User: The target is a DUF3297 family protein from Bosea, and the binder is a nanobody.

Target sequence: MTETLPDRLSSNPNSPFYNEELLAKDIGVRFKGAEKTNVEEYCVSEGWVRLTAGNAKDRHGNPMTIKLKGTVEPYFRKAD

Starting nanobody: QVQLVESGGGLVQAGGSLRLSCAASGIFSSKLLLAWYRQDPGKQRALVARISPKGRTNYDDSVKGRFTISRDNAKNTVHLQMNSLKPEDTAVYYCNAAELIGRLQYWGQGTQVTVSS

Modelled complex:
Amino acid sequence: MTETLPDRLSSNPNSPFYNEELLAKDIGVRFKGAEKTNVEEYCVSEGWVRLTAGNAKDRHGNPMTIKLKGTVEPYFRKAD
Amino acid sequence: QVQLVESGGGLVQAGGSLRLSCAASGIFSSKLLLAWYRQDPGKQRALVARISPKGRTNYDDSVKGRFTISRDNAKNTVHLQMNSLKPEDTAVYYCNAAELIGRLQYWGQGTQVTVSS
Repeated sequence: MTETLPDRLSSNPNSPFYNEELLAKDIGVRFKGAEKTNVEEYCVSEGWVRLTAGNAKDRHGNPMTIKLKGTVEPYFRKAD
Repeated sequence: QVQLVESGGGLVQAGGSLRLSCAASGIFSSKLLLAWYRQDPGKQRALVARISPKGRTNYDDSVKGRFTISRDNAKNTVHLQMNSLKPEDTAVYYCNAAELIGRLQYWGQGTQVTVSS
């Protein structure tokens, strides 16, 4: 297992941190030691995740997101 | 949340074609990995085809060259064009949407495809 996950990765296809090849590999994120869902983007060095806020939408119908600060541990779920 | 509704299944003779459609409602279908799975009686669902937000596709070897997955992010739909159908393609086909980062998956109710010889 020589694959490594990047410091920052986004599932938003309009983001410069979108990486289609890596995203196809079934990625999970632990945040503050616990599995996190609804993660749109993470950054390990800055210590945050960006989450989709459930089913909430702004007035234009776009999903609302929130940014939480803390220790981020991305991993490949199948290699786990 | 995302709700998925399949359509386009039915009965077709071998050598024929069907086009499966799946309409997604909800707030993030353009950011999801979209797929079609099939289920045979007594077995787990098996991947047939998958398409990423930017259009990268993957196919099971048994359908390569015959099936084409596509997505329309503006209409929140995913399609499976099924050509050169064989009796062994008979199954219930499920639309699937999955988070690219995380564990959440969404499933449709399934649509029956029956291919007669």

What is the site like?

Reply: It spans strands, loops and a helical stretch of the target, mixing nonpolar side chains with polar and charged ones. Numbering runs sequentially along each chain, with no antibody scheme applied. All structures and binding outcomes here are computed, and none has been tested experimentally.

User: Each round builds on the incumbent, the best design so far. How would R103H, in the binder's CDR3, change the interaction?

Reply: It likely wouldn't change predicted binding. Histidine is shorter than arginine and mostly neutral, but neither design has a reliable modelled placement on the target, so there are no contacts to compare.

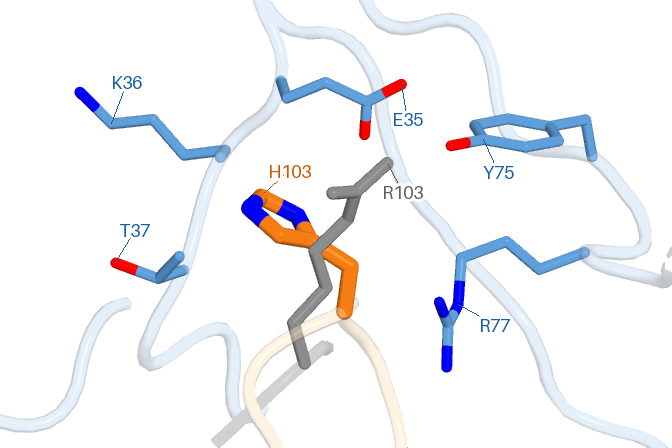
R103H near target E35, T37 and R77, with the old side chain in gray, the new one in orange and target residues in blue. The close-ups each come from a single predicted structure, whose polar contacts are dashed; the text goes by what most predictions agree on, which may be fewer bonds.

User: A colleague wonders how I27V/I101V, in CDR1 and CDR3, compares with the incumbent. What is your opinion?

Reply: It is predicted to bind more poorly. Each replacement trims a carbon from a branched, nonpolar side chain. With the pose uncertain, this round cannot show which one matters.

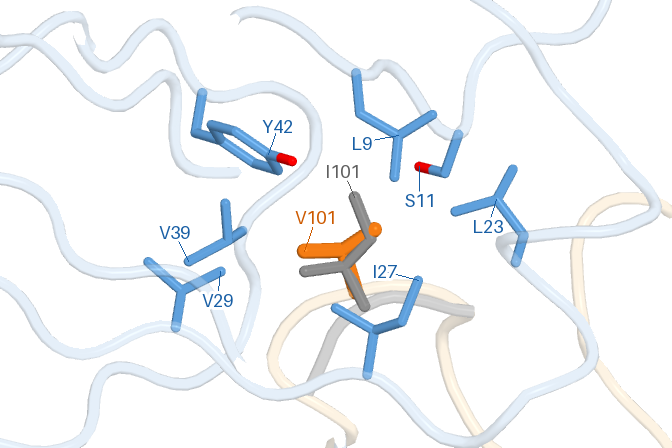
I101V with target L9, L23, V29 and V39.

User: Is I101V alone predicted to strengthen or weaken binding?

Reply: It is predicted to weaken it, so it could account for the previous result. The larger isoleucine may bury more nonpolar surface, though no dependable contacts confirm that.

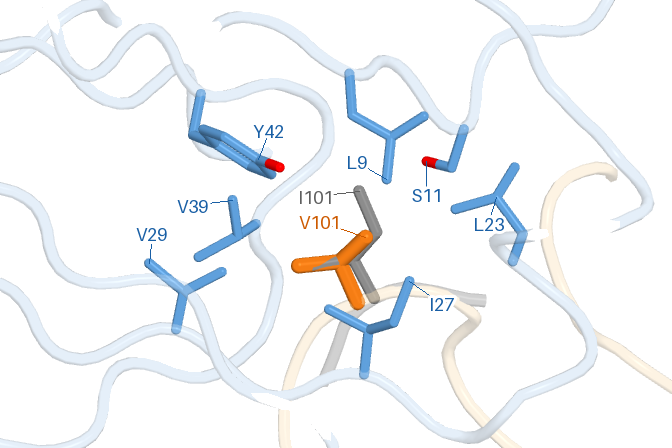
I101V among target L9, L23, I27 and Y42.

User: Give a verdict on R56K in CDR2: tighter, looser or the same?

Reply: The same, by prediction. Lysine preserves the positive charge, and the binder's placement stays unresolved.

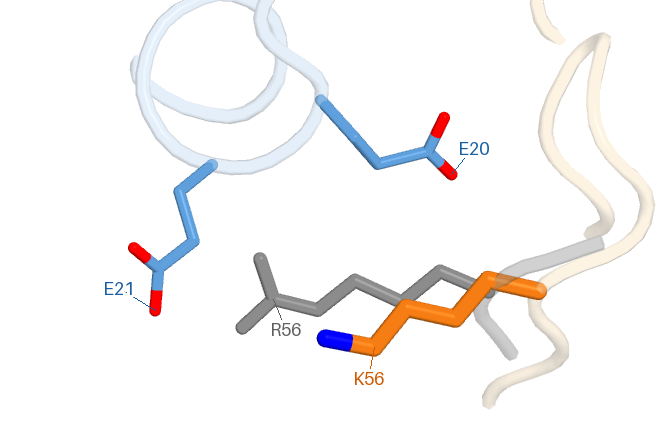
R56K beside target E20 and E21.

User: If the incumbent acquires L104G in CDR3, which way would binding move?

Reply: Probably nowhere, as computed binding stays flat. Removing the leucine side chain frees the backbone, but no clear pose emerges.

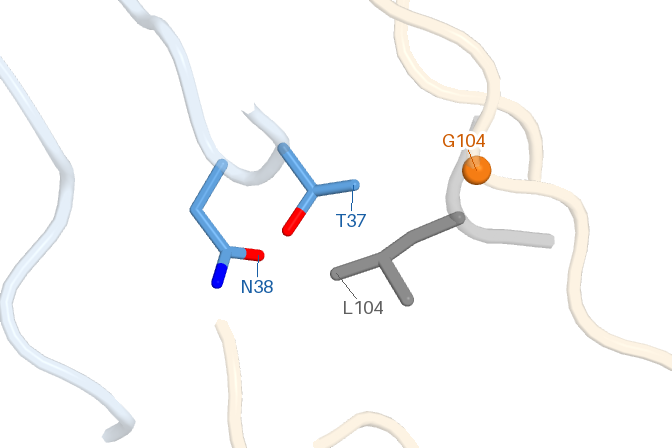
L104G with target T37 and N38.

User: How would I27L/L104Y change the interaction?

Reply: Little change is expected. One replacement shifts a side chain's branch point and the other adds an aromatic ring, yet the docking remains uncertain.

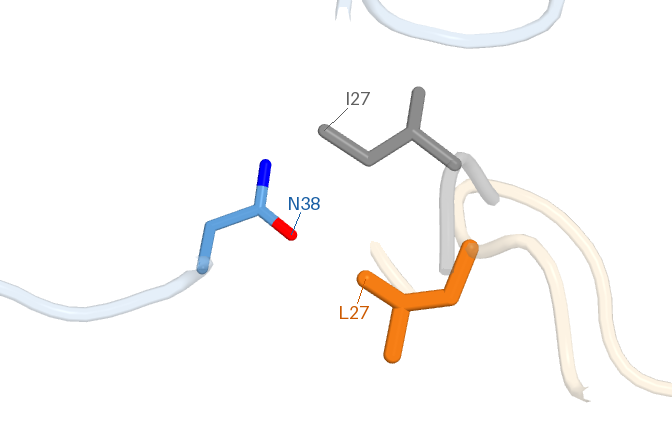
I27L near target N38, with the old binder laid onto the new pose.

User: My colleague asks whether K54N, in CDR2, binds more strongly or more poorly. Which is it?

Reply: More poorly, according to the prediction. Asparagine gives up lysine's reach and positive charge. Either might matter, but there is no trustworthy pose to explain the loss.

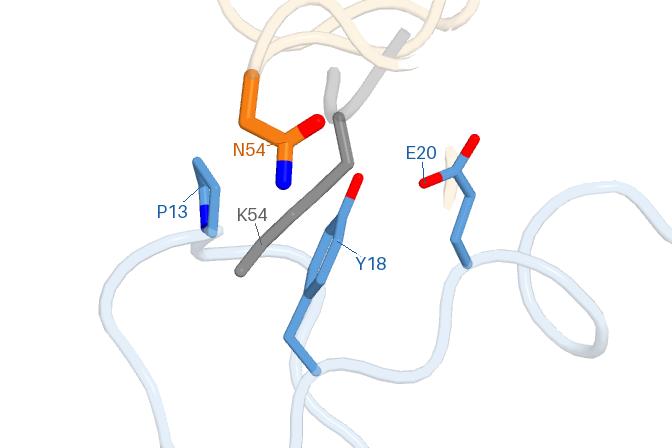
K54N with target P13, Y18 and E20.

User: Is R56H/R103K predicted to strengthen or weaken binding?

Reply: Neither; predicted binding stays about level. Exchanging both arginines leaves the placement unsettled, and the starting nanobody is still the incumbent.

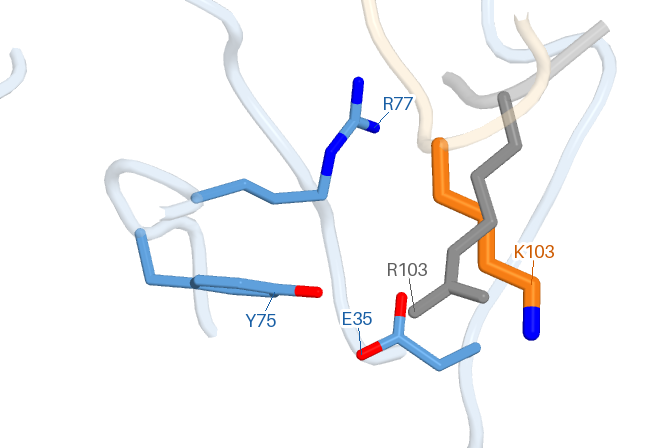
R103K with target E35, Y75 and R77.

User: What is the verdict on K31H in CDR1: tighter, looser or the same?

Reply: Much tighter, by prediction, and it becomes the incumbent. With lysine the binder has no reliable placement, whereas with histidine it takes a defined pose, with H31 resting against target loop residues S11 and N12. A compact, polar ring plausibly fits this loop better than a long, flexible, charged chain. As the only replacement, K31H earns the credit.

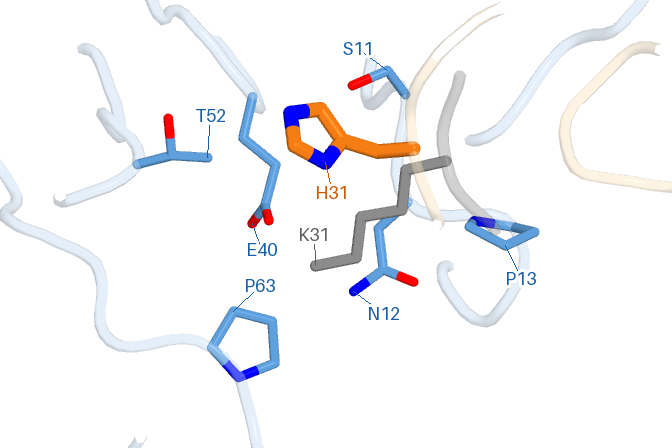
K31H with target S11, N12, P13 and E40.

User: Suppose this incumbent acquires L100V in CDR3. Which way would binding move?

Reply: Downward in the model, so leucine stays. Both side chains touch target S11 and L23, but with valine the neighbouring binder residue I101 loses its contact with L23. Leucine may help position the loop against this nonpolar patch.

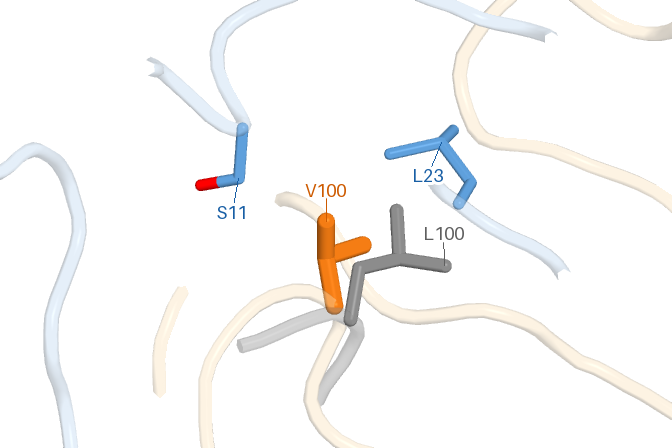
L100V beside target S11 and L23.

User: How would F28T/K54R, in CDR1 and CDR2, change the interaction?

Reply: It is expected to strengthen it, and both replacements carry forward. Binder T28 keeps phenylalanine's contacts with target K57 and P63 and adds a hydrogen bond to the backbone of target N55. Binder R54 lies against target P13 and Y18, as lysine does, and adds a hydrogen bond to the P13 backbone.

Elsewhere, binder R56 gains a salt bridge with target E21, and binder H31 trades target S11 for P13. Adding polar bonds while keeping the packing is a plausible reason for the gain, but neither replacement can be credited separately.

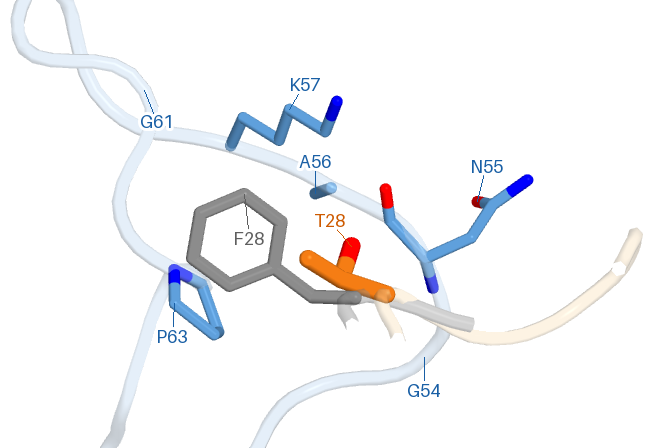
F28T with target N55, K57 and P63.

User: My colleague would value your opinion on S52T/I101R, in CDR2 and CDR3. How does it compare?

Reply: It is predicted to bind far more poorly, and the incumbent stands. There, binder S52 hydrogen-bonds to target E20, while binder I101 nestles among target L9, S10, L23, V29, V39 and Y42. The variant no longer docks reliably. Forcing a charge into that largely hydrophobic pocket is a likely cause, although threonine's extra methyl could also interfere.

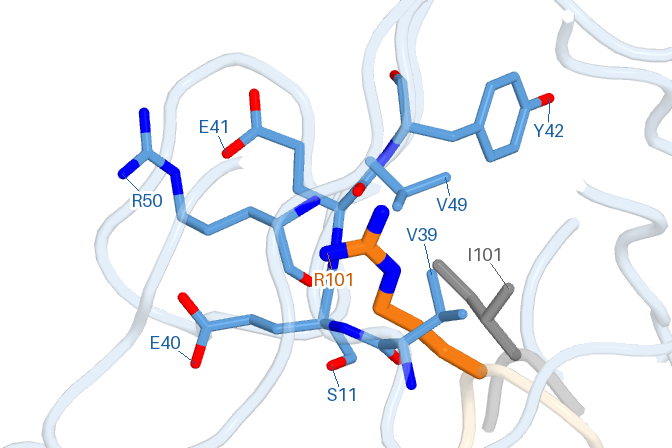
I101R near target V39, E40 and Y42, with the variant laid onto the earlier design's pose.

User: Is R103G predicted to strengthen or weaken binding?

Reply: Neither; predicted binding is comparable, so arginine remains. Binder R103 lies against target E35 and R77, close to the latter's like charge. Glycine only grazes target D26, I27 and R77. Lost packing and relieved repulsion may cancel out.

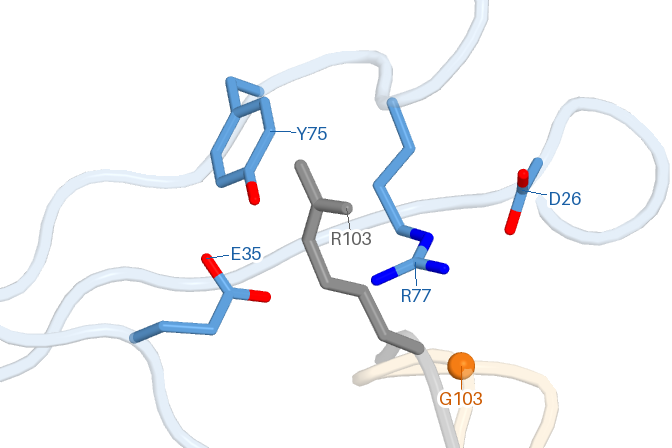
R103G with target D26, E35 and R77.

User: Give a verdict on R54I/L104A: tighter, looser or the same?

Reply: Looser in the prediction, so neither is kept. Binder I54 touches target Y18 and E20 but loses arginine's packing and hydrogen bond with target P13, and binder P53 comes away from Y18. Binder A104 still meets target T37, as leucine does. The lost contacts point toward position 54, where isoleucine's side chain cannot donate a hydrogen bond, but the alanine may contribute too.

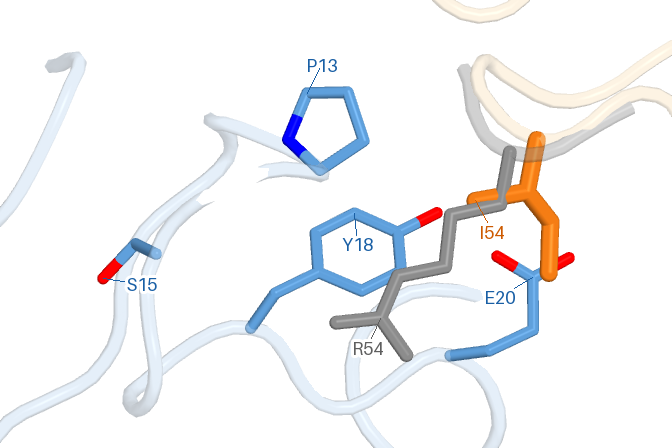
R54I with target P13, Y18 and E20.

User: If the incumbent acquires E99F in CDR3, which way would binding move?

Reply: Upward, the model suggests, and E99F joins the incumbent. Glutamate touches target T37 and hydrogen-bonds to the backbone of target N38, whereas phenylalanine lies against target N38 and T52. Binder I101 gains a backbone-to-backbone hydrogen bond with target V39, and binder H31 picks up target S11 and E40.

In exchange, binder L100, I101 and R103 lose contact with target S11, S10 and E35, respectively. The ring may seat CDR3 more snugly, outweighing those losses.

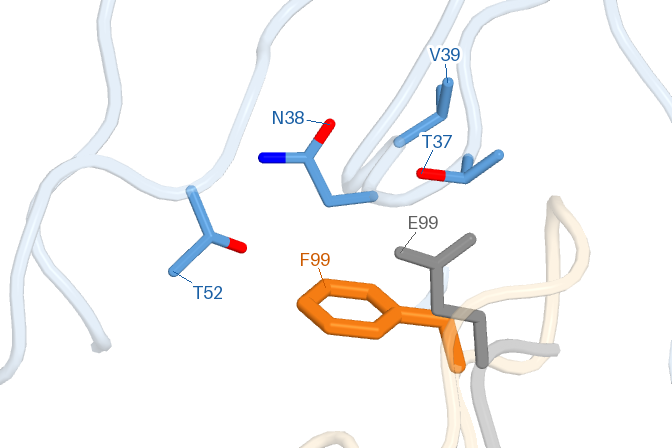
E99F with target T37, N38, V39 and T52.

User: How would G102I/L104S, both in CDR3, change the interaction?

Reply: It would weaken predicted binding greatly, so the incumbent holds. Binder G102 and L104 form backbone-to-backbone hydrogen bonds with target I27 and T37, and the variant loses both. Its I102 presses against target G28, V29, K36, T37 and V39, while its S104 only brushes T37.

Binder I101 also loses its backbone bond to target V39, binder R56 its salt bridge, and binder H31 its contact with target S11. New contacts, including a hydrogen bond from binder R103 to the backbone of target K25, do not compensate. Bulk in place of glycine may push the loop out of register, though the serine's share is unknown.

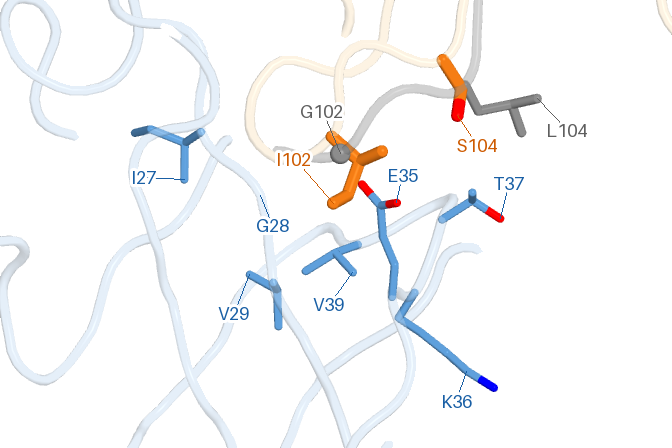
G102I/L104S with target I27, G28, V29, T37 and V39.

User: Which design comes out best overall?

Reply: The one carrying F28T/K31H/K54R/E99F. It has a confidently modelled interface and is predicted to bind far better than the start.

Final nanobody: QVQLVESGGGLVQAGGSLRLSCAASGITSSHLLLAWYRQDPGKQRALVARISPRGRTNYDDSVKGRFTISRDNAKNTVHLQMNSLKPEDTAVYYCNAAFLIGRLQYWGQGTQVTVSS

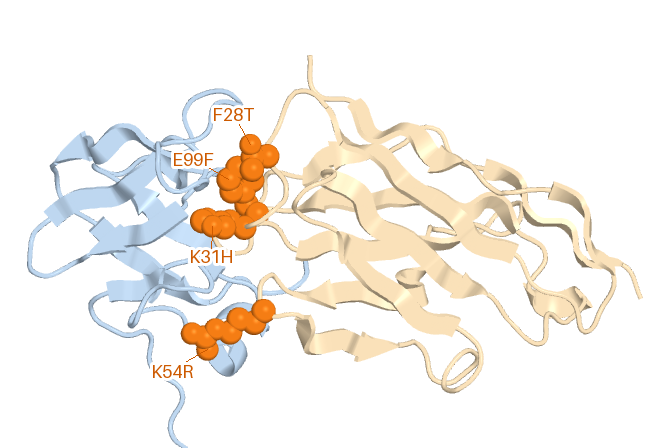
The whole final complex, with the target in pale blue, the binder in pale orange and the F28T/K31H/K54R/E99F side chains as orange spheres.

User: What does this target want from a binder?

Reply: In CDR1, the predictions favor histidine at 31, the largest gain from a single replacement. In the final model it sits among target S11, N12, P13, N62 and P63 and hydrogen-bonds to target E40. Threonine at 28 offers both packing and a hydrogen bond, though its benefit is seen only alongside K54R.

In CDR2, they favor polar and positive side chains: serine at 52 for target E20, arginine at 56 for target E21, and a long hydrogen-bond donor at 54, which joins binder P53 against target P13 and Y18.

In CDR3, they favor an aromatic ring at 99, leucine at 100, and isoleucine at 101 to fill the pocket of target L9, L23 and V39. The backbone of binder residues 101 to 104, with glycine at 102, bonds to the target backbone at V39, I27 and T37, which may be why the side chain at 103 tolerates change.

The predictions disfavor shortening 100 or 101 to valine and placing asparagine at 54. Less certainly, because the evidence comes from paired replacements, they also argue against isoleucine at 54, a charge at 101 and bulk at 102.